Redesigning a minibinder against the DNA mimic protein DMP19

A leucine on a loop, with an acidic residue close by, marks this site on the DNA mimic protein DMP19 C-terminal domain-containing protein from Burkholderiales. The rest of the site is a mix of nonpolar and charged side chains on helices and loops.

The target sequence, which may be one domain of the protein, is: MTQSLSERASEISTAEVKKVDGDVFKLPEAFQTVVVIETAQGIIDNGGLEYFFESDFLSKPPYAFFVDVFRRIGAEGVAHCIEAASRMFPFPDAHLYEGKRQLWLDSVKHDETHEFVGLSRRACGDESVFRKLADYVEKNRHAFDGV

The starting design, a helical binder of 94 residues, is: MSKEEKKKVEKRAKQIREVIKEVKEVLENPTPGNFRIAEFFLNKHGLHKPYKKLKAIAKKFTKLSEEYLEELIEEVLDELEEYLDELEELLKKS

In silico complex, binder last:
Amino acid sequence: MTQSLSERASEISTAEVKKVDGDVFKLPEAFQTVVVIETAQGIIDNGGLEYFFESDFLSKPPYAFFVDVFRRIGAEGVAHCIEAASRMFPFPDAHLYEGKRQLWLDSVKHDETHEFVGLSRRACGDESVFRKLADYVEKNRHAFDGV
Amino acid sequence: MSKEEKKKVEKRAKQIREVIKEVKEVLENPTPGNFRIAEFFLNKHGLHKPYKKLKAIAKKFTKLSEEYLEELIEEVLDELEEYLDELEELLKKS
């Protein structure tokens, strides 16, 4: 079976995660981009922004890091949703405090009128994200051809 | 089942097999590194419930007996394998 460049890039980038013990900050930018987008959007597509913000990521990156990576591939819609939702936590440095995040998320997740829920619906299932990631991989194919 | 639906189920099954492999690595060799990698794969594929379970185990594993630790990790594996069995059954009926 012929493997697409995107499938190969995904496999290569995922294999590199093991070499750095899951620390995505240690990955070269092209591999980091593939891993971060696939992970974040995979989580969002399975459970919305609630699941994304419940997650504790290795190296505990600030949410601005994820926003930057989505913008790197031109996925402005999801980038905005993450950025706007991340600013709703009523305490600083939310990425560091899983318990505080969970309490706040529990307080808003069932309120269909809350802005968080609206942002979550907009981010979930945004089909443009993986198309934009494929375009990014094509523009950066040199990073994946020599591996 | 449509061709598109079958393809999605096959992709999901492949993802679950990948995760099971990583969780088995934790069972065989429960180190902080192996926990982090298995948690990463669970998260990557949106498997939030087993992700939370494995993360809870990882926080306390050095305080648990080997037998109890294996039991807890096997519960995570059983859940994943049950899910995989459901997917494979769908593929057999198509």

All structures and outcomes here are computed, and none has been checked by experiment. Each design is made from, and compared with, the best one so far, which I call the template.

The first design has alanine in place of Lys52, which forms a salt bridge from the binder's third helix to target Glu54. Predicted binding is far weaker, and no reliable pose emerges. The starting interface probably leans on that charge pair, so the lysine stays.

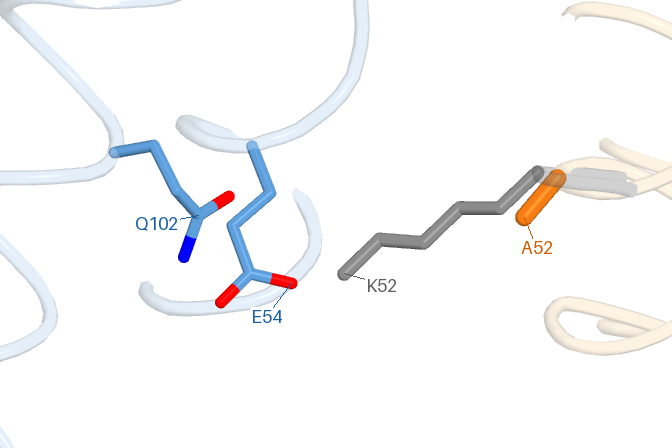
Alanine in place of Lys52 near target Glu54 and Gln102, with the old side chain gray, the new one orange and target residues blue. Throughout, dashed lines are the polar contacts of just the one model drawn; the description keeps to bonds found in a majority of the models.

Further along that helix comes valine in place of Lys59, the partner of target Glu98. This design is predicted to bind worse and cannot be placed with confidence. Losing the salt bridge is the likely cost, and the template stands.

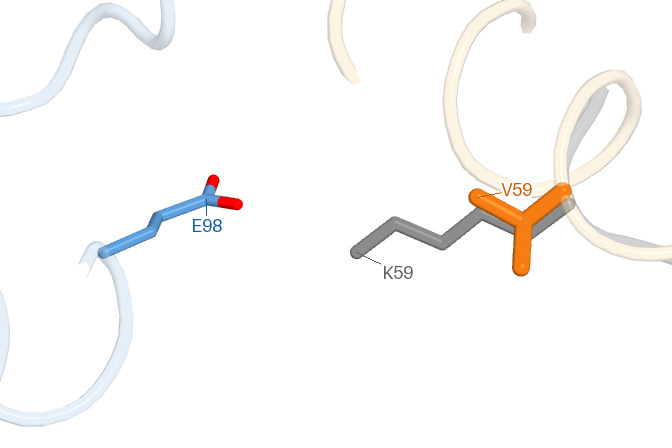
Valine in place of Lys59, with target Glu98.

The next design has valine in place of Ile37, tyrosine in place of Phe41, arginine in place of Tyr51 and glutamate in place of Lys55. On the target, Ile37 touches Lys18 and Asp21, and Phe41 touches Thr14 and Lys18. Binder Tyr51 meets target Ser55 and the Asp56 backbone, while Lys55 pairs with target Asp56 and Glu98. Computed binding is about the same, so nothing is kept. In a shifted pose, Val37 holds only target Lys18, Tyr41 only Thr14, and Arg51 hydrogen-bonds to Ser55. Glu55 hardly reaches the target. Gains and losses may cancel.

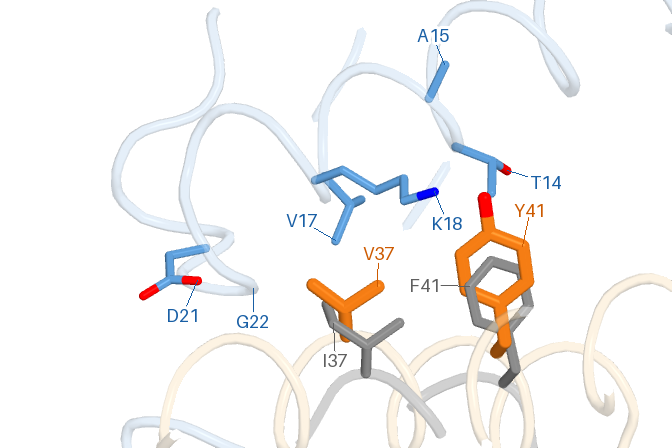
Valine in place of Ile37 and tyrosine in place of Phe41, with target Thr14, Val17, Lys18 and Asp21.

Valine in place of Ile37 returns, now with glutamine in place of Asn43, which rests on target Ile43, and tyrosine in place of the salt-bridging Lys55. Predicted binding is stronger, and this becomes the template. The binder resettles with Val37 against target Thr14, Val17 and Lys18. Gln43 keeps its contact and adds a backbone hydrogen bond to target Tyr51, while Tyr55 only grazes target Asp56. Binder Lys52 loses its salt bridge, so that pair seems dispensable in this pose. A better seat for the second helix may explain the gain, though no one change can claim it.

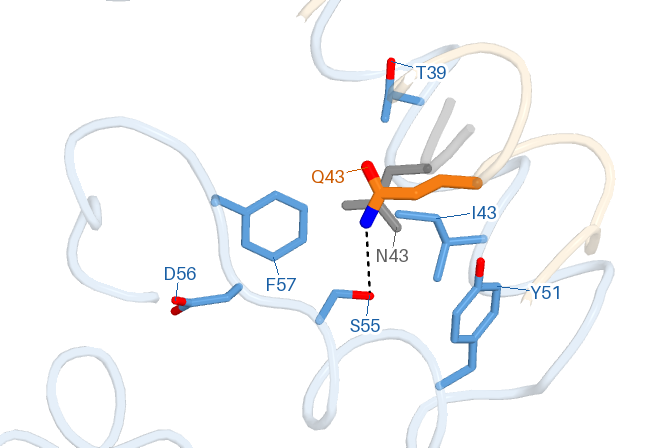
Glutamine in place of Asn43, with target Thr39, Ile43, Tyr51 and Phe57.

Then comes leucine in place of Glu39, which has no consistent contact. Computed binding goes up, and the leucine is carried forward. It lies against target Leu58, plausibly giving that greasy side chain better cover than a carboxylate can. The pose moves again, letting binder Arg36 hydrogen-bond to the target's Asp21 backbone and Gln43 reach target Thr39 and Phe57.

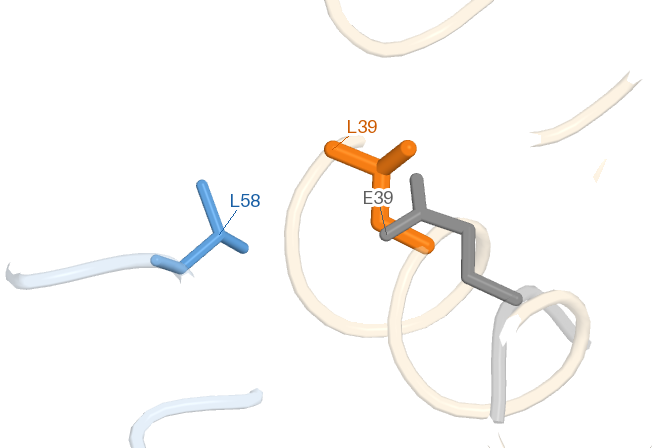
Leucine in place of Glu39, with target Leu58.

Another design combines valine in place of Glu22, a salt-bridge partner of target Lys18, with tyrosine in place of His48, which currently has no steady contact. It is far inferior by the score and is dropped. Val22 scarcely touches the lysine, while Tyr48 packs on target Tyr51 and makes a backbone hydrogen bond with it. The lost charge pair is the likelier culprit, but the changes are not separated.

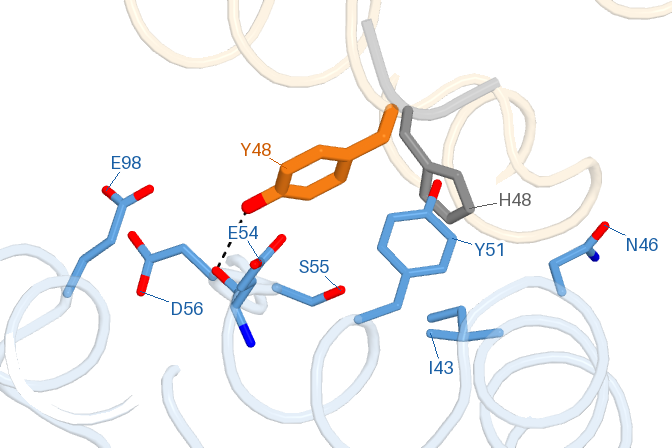
Tyrosine in place of His48, with target Ile43, Asn46 and Tyr51.

Two tyrosines follow, one in place of Phe41, which sits on target Thr14, and one in place of Ala58, which makes no lasting contact. The design is predicted to bind better and takes over as template. Tyr41 stays on the threonine, and Tyr58 just brushes target Leu58. These small differences do not explain the gain.

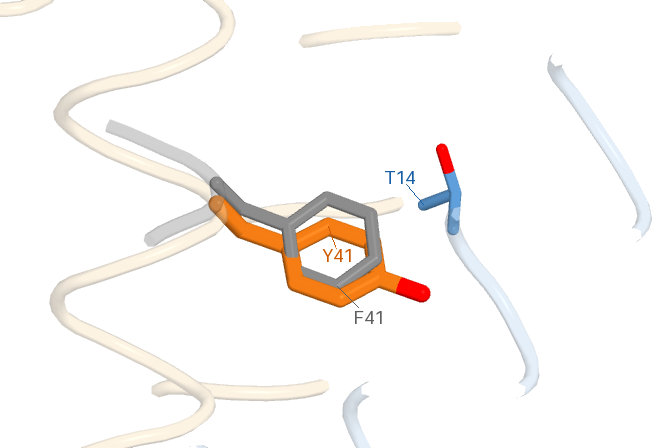
Tyrosine in place of Phe41, with target Thr14.

Next is valine in place of Phe40, whose ring spans target Thr14, Val17, Val24 and Val35. The change is expected to help, and it is kept. Val40 touches only Val17 and Val24, but binder Lys44 now hydrogen-bonds to target Ser10 and Thr14 and packs on Glu38. The ring may have been too bulky to let the helix settle.

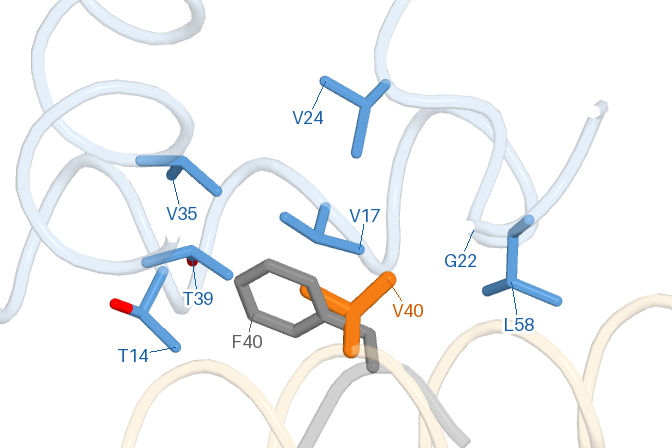
Valine in place of Phe40, with target Thr14, Val17, Val24 and Val35.

The following design has alanine in place of Leu39, asparagine in place of His48 and glutamine in place of Glu74. Leu39 covers target Leu58, His48 now packs on and hydrogen-bonds to target Tyr51, and Glu74 has no regular partner. Computed binding goes down sharply, so the template holds. Ala39 and Asn48 keep the same partners and Gln74 finds none, leaving the drop unexplained, although smaller side chains may simply bury less surface.

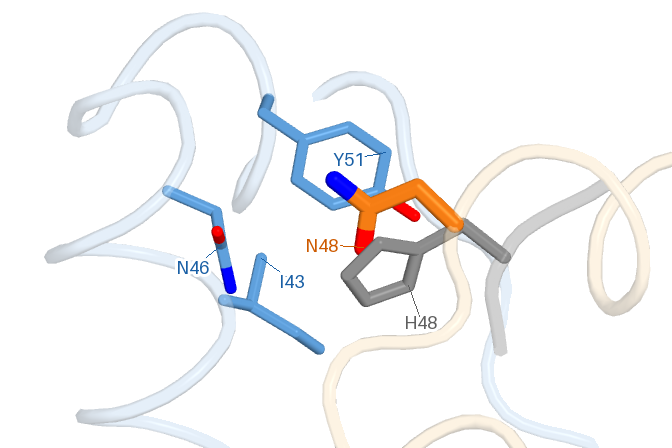
Asparagine in place of His48, with target Ile43, Asn46 and Tyr51.

Now take glutamine in place of Arg36, which hydrogen-bonds to the target's Asp21 backbone and lies across Gly22 and Leu58. Predicted binding is much weaker, and the arginine stays. Gln36 retains only Leu58, the pose shifts, and binder Leu39 loses its contact. Arginine's reach and hydrogen-bond donors seem to tie two target loops to the binder.

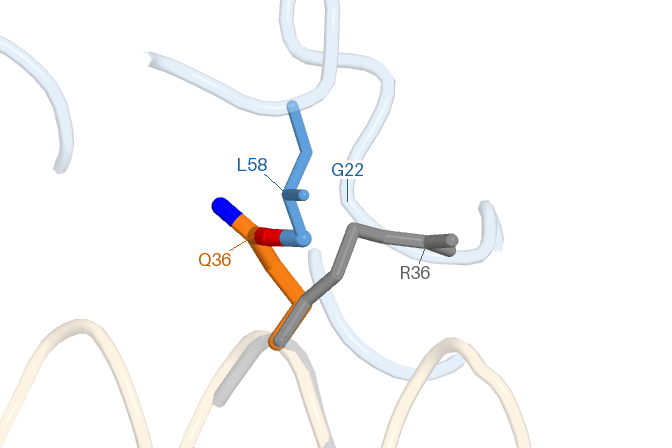
Glutamine in place of Arg36, with target Gly22 and Leu58 and the old binder laid onto the new pose.

Tyrosine in place of His48, still against target Tyr51, is tried with alanine in place of Glu28, which has no steady contact. The design is level by the score and is not adopted. Tyr48 hydrogen-bonds to the backbone of target Gly42 and Ile43 and packs on Ile43, Asn46 and Tyr51, while Ala28 adds no contact. Binder Lys14 loses its salt bridge to target Glu11, perhaps offsetting any benefit. The tyrosine looks tolerated, which adds to the suspicion of Val22 earlier.

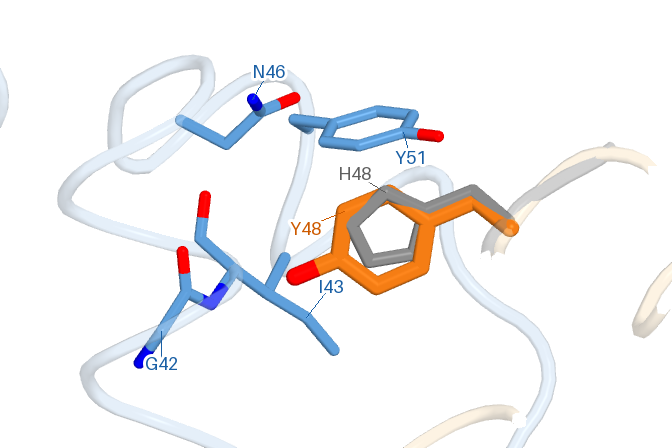
Tyrosine in place of His48, with target Gly42, Ile43, Asn46 and Tyr51.

Isoleucine in place of Val40 adds one carbon against target Val17 and Val24. This is expected to hurt, so valine remains. Ile40 keeps Val17 but trades Val24 for Thr39 and Leu58, and binder Leu39 comes off Leu58. New salt bridges elsewhere evidently do not compensate. As with phenylalanine, the space seems to suit something smaller.

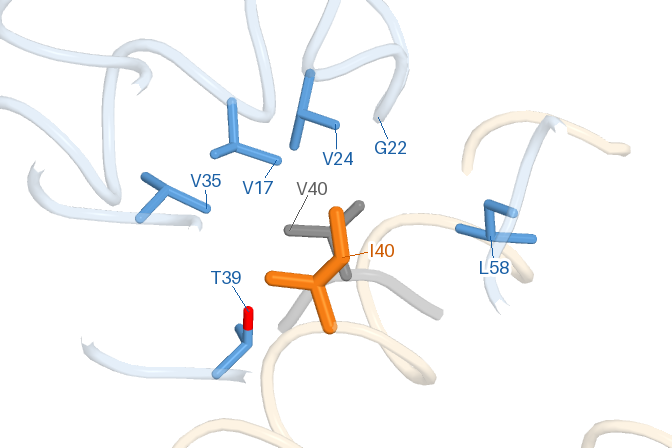
Isoleucine in place of Val40, with target Val17, Val24, Thr39 and Leu58.

The next pair is arginine in place of Val37, which nestles among target Val17, Lys18 and Asp21, and phenylalanine in place of Lys59, now only skimming target Asp56. The design is predicted to bind far worse, has no trustworthy pose and is discarded. A long cation beside target Lys18 could crowd and repel it, but the phenylalanine may share the blame.

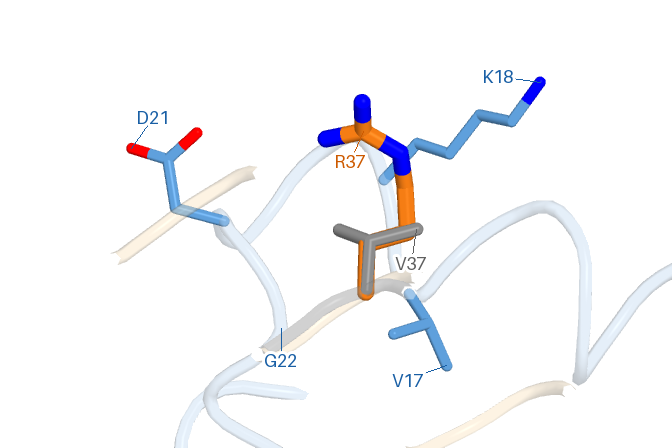
Arginine in place of Val37, laid onto the template's pose, with target Val17, Lys18, Asp21 and Gly22.

Then come glutamate in place of Lys11, proline in place of Leu39 and phenylalanine in place of Tyr58. Lys11 is at the fringe of target Glu7, and the other two pack on target Leu58. Computed binding goes far down, with no dependable pose, and the template is unchanged. Proline is the natural suspect because it disrupts helices, though it is not tested alone.

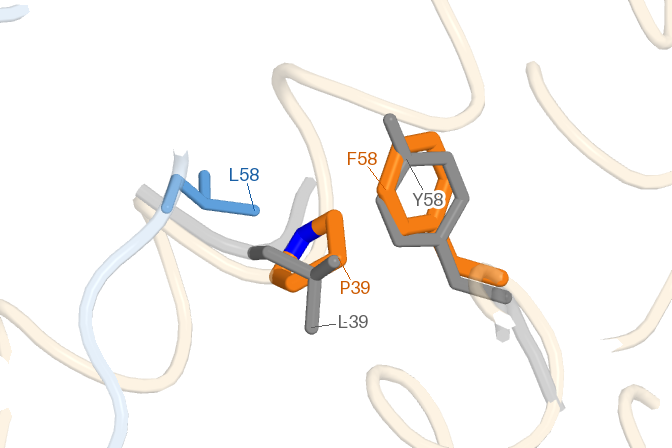
Proline in place of Leu39 and phenylalanine in place of Tyr58, laid onto the template's pose, with target Leu58.

Another design has glutamate in place of Lys14, aspartate in place of Glu22 and leucine in place of Lys44. These residues pair with target Glu11, Lys18 and Glu38 respectively, and Lys44 also hydrogen-bonds to target Ser10 and Thr14. The result is inferior by the score and is set aside. Glu14 and Asp22 lose steady contact, and Leu44 merely packs on target Thr14 and Glu38. The lost polar links probably account for it, in unknown shares.

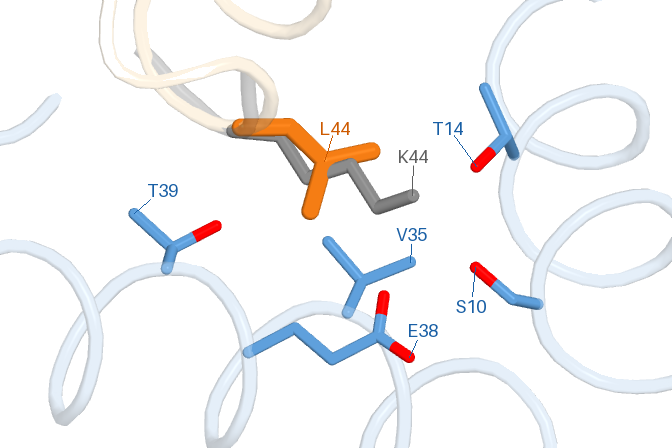
Leucine in place of Lys44, with target Ser10, Thr14 and Glu38.

Serine in place of Lys11 removes a glancing contact with target Glu7. Predicted binding is essentially unchanged, and the template stays. Ser11 has no steady partner. The pose shifts, exchanging the salt bridges of binder Lys14 and Glu22 for hydrogen bonds from the second helix to target Val17 and Lys18, apparently an even trade.

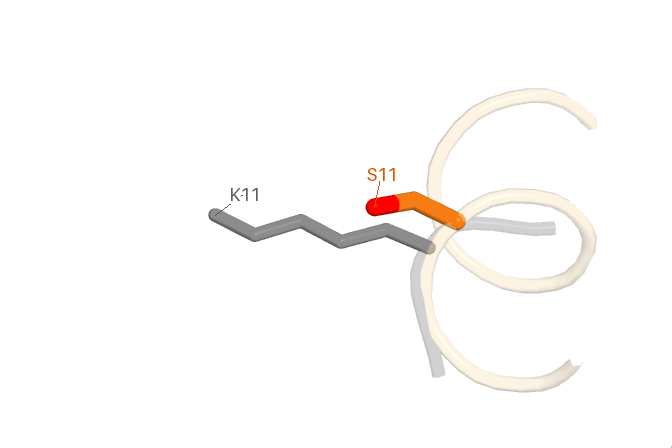
Serine in place of Lys11, with the old binder laid onto the new pose and no target residue near enough to draw.

Methionine in place of Lys11 alters the same contact with target Glu7. Computed binding holds about steady, and the change is not kept. Met11 also finds no partner, suggesting that this position contributes little.

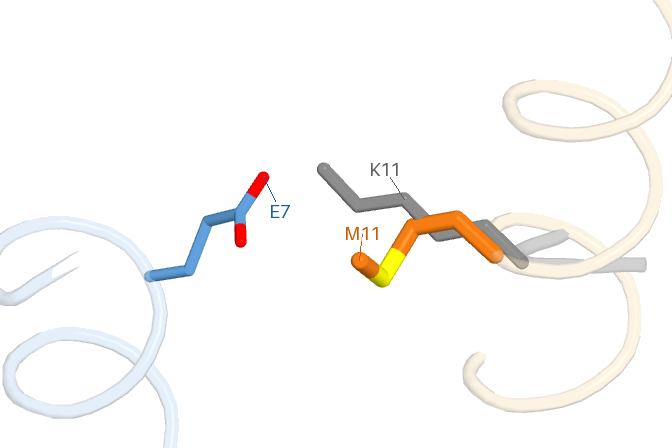
Methionine in place of Lys11, with target Glu7.

The next design has aspartate in place of Glu25, alanine in place of Gly33, tyrosine in place of His48 and glutamate in place of Lys49. Glu25 and Lys49 lack steady contacts, Gly33 lightly touches target Asp21 and Gly22, and His48 rests on target Tyr51. Predicted binding is stronger, and all four changes are kept. Asp25 pairs with target Lys18, Ala33 packs on target Asp21, and Glu49 stays free. Tyr48 makes the same contacts as it did alongside Ala28, and binder Tyr41 gains a hydrogen bond to the target's Thr14 backbone. Since Tyr48 brought no net gain before, the other changes probably contribute.

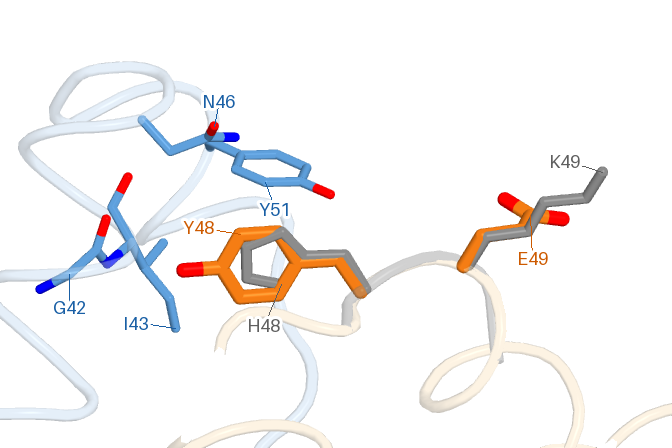
Tyrosine in place of His48 and glutamate in place of Lys49, with target Gly42, Ile43, Asn46 and Tyr51.

That design is the best overall, with a confidently modelled interface and far stronger predicted binding than the start. Its sequence is: MSKEEKKKVEKRAKQIREVIKEVKDVLENPTPANFRVALVYLQKHGLYEPYKKLYAIYKKFTKLSEEYLEELIEEVLDELEEYLDELEELLKKS

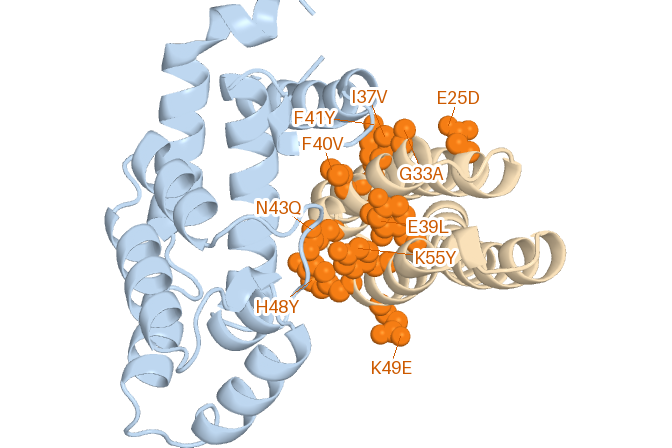
The final complex, with the target pale blue, the binder pale orange and side chains that differ from the start as orange spheres.

The predictions favor a closely seated second helix. The clearest evidence, from single changes, is for arginine at binder position 36 reaching the target's Asp21 backbone, leucine at 39 covering target Leu58, and a small valine at 40 against target Val17 and Val24. Changes made in groups give softer support for alanine at 33, valine at 37, glutamine at 43 and tyrosines at 41, 48, 55 and 58.

Around that core, the predictions favor complementary charges: binder Lys44 against target Glu38, Lys14 against target Glu11, and acids at 22 and 25 against target Lys18. Binder position 11 is forgiving, even though its lysine pairs with target Glu7 in the final model. They disfavor extra bulk at 40, glutamine at 36 and removing Lys52 or Lys59 from the starting design, and probably also arginine at 37, proline or alanine at 39, and stripping away the surrounding salt bridges.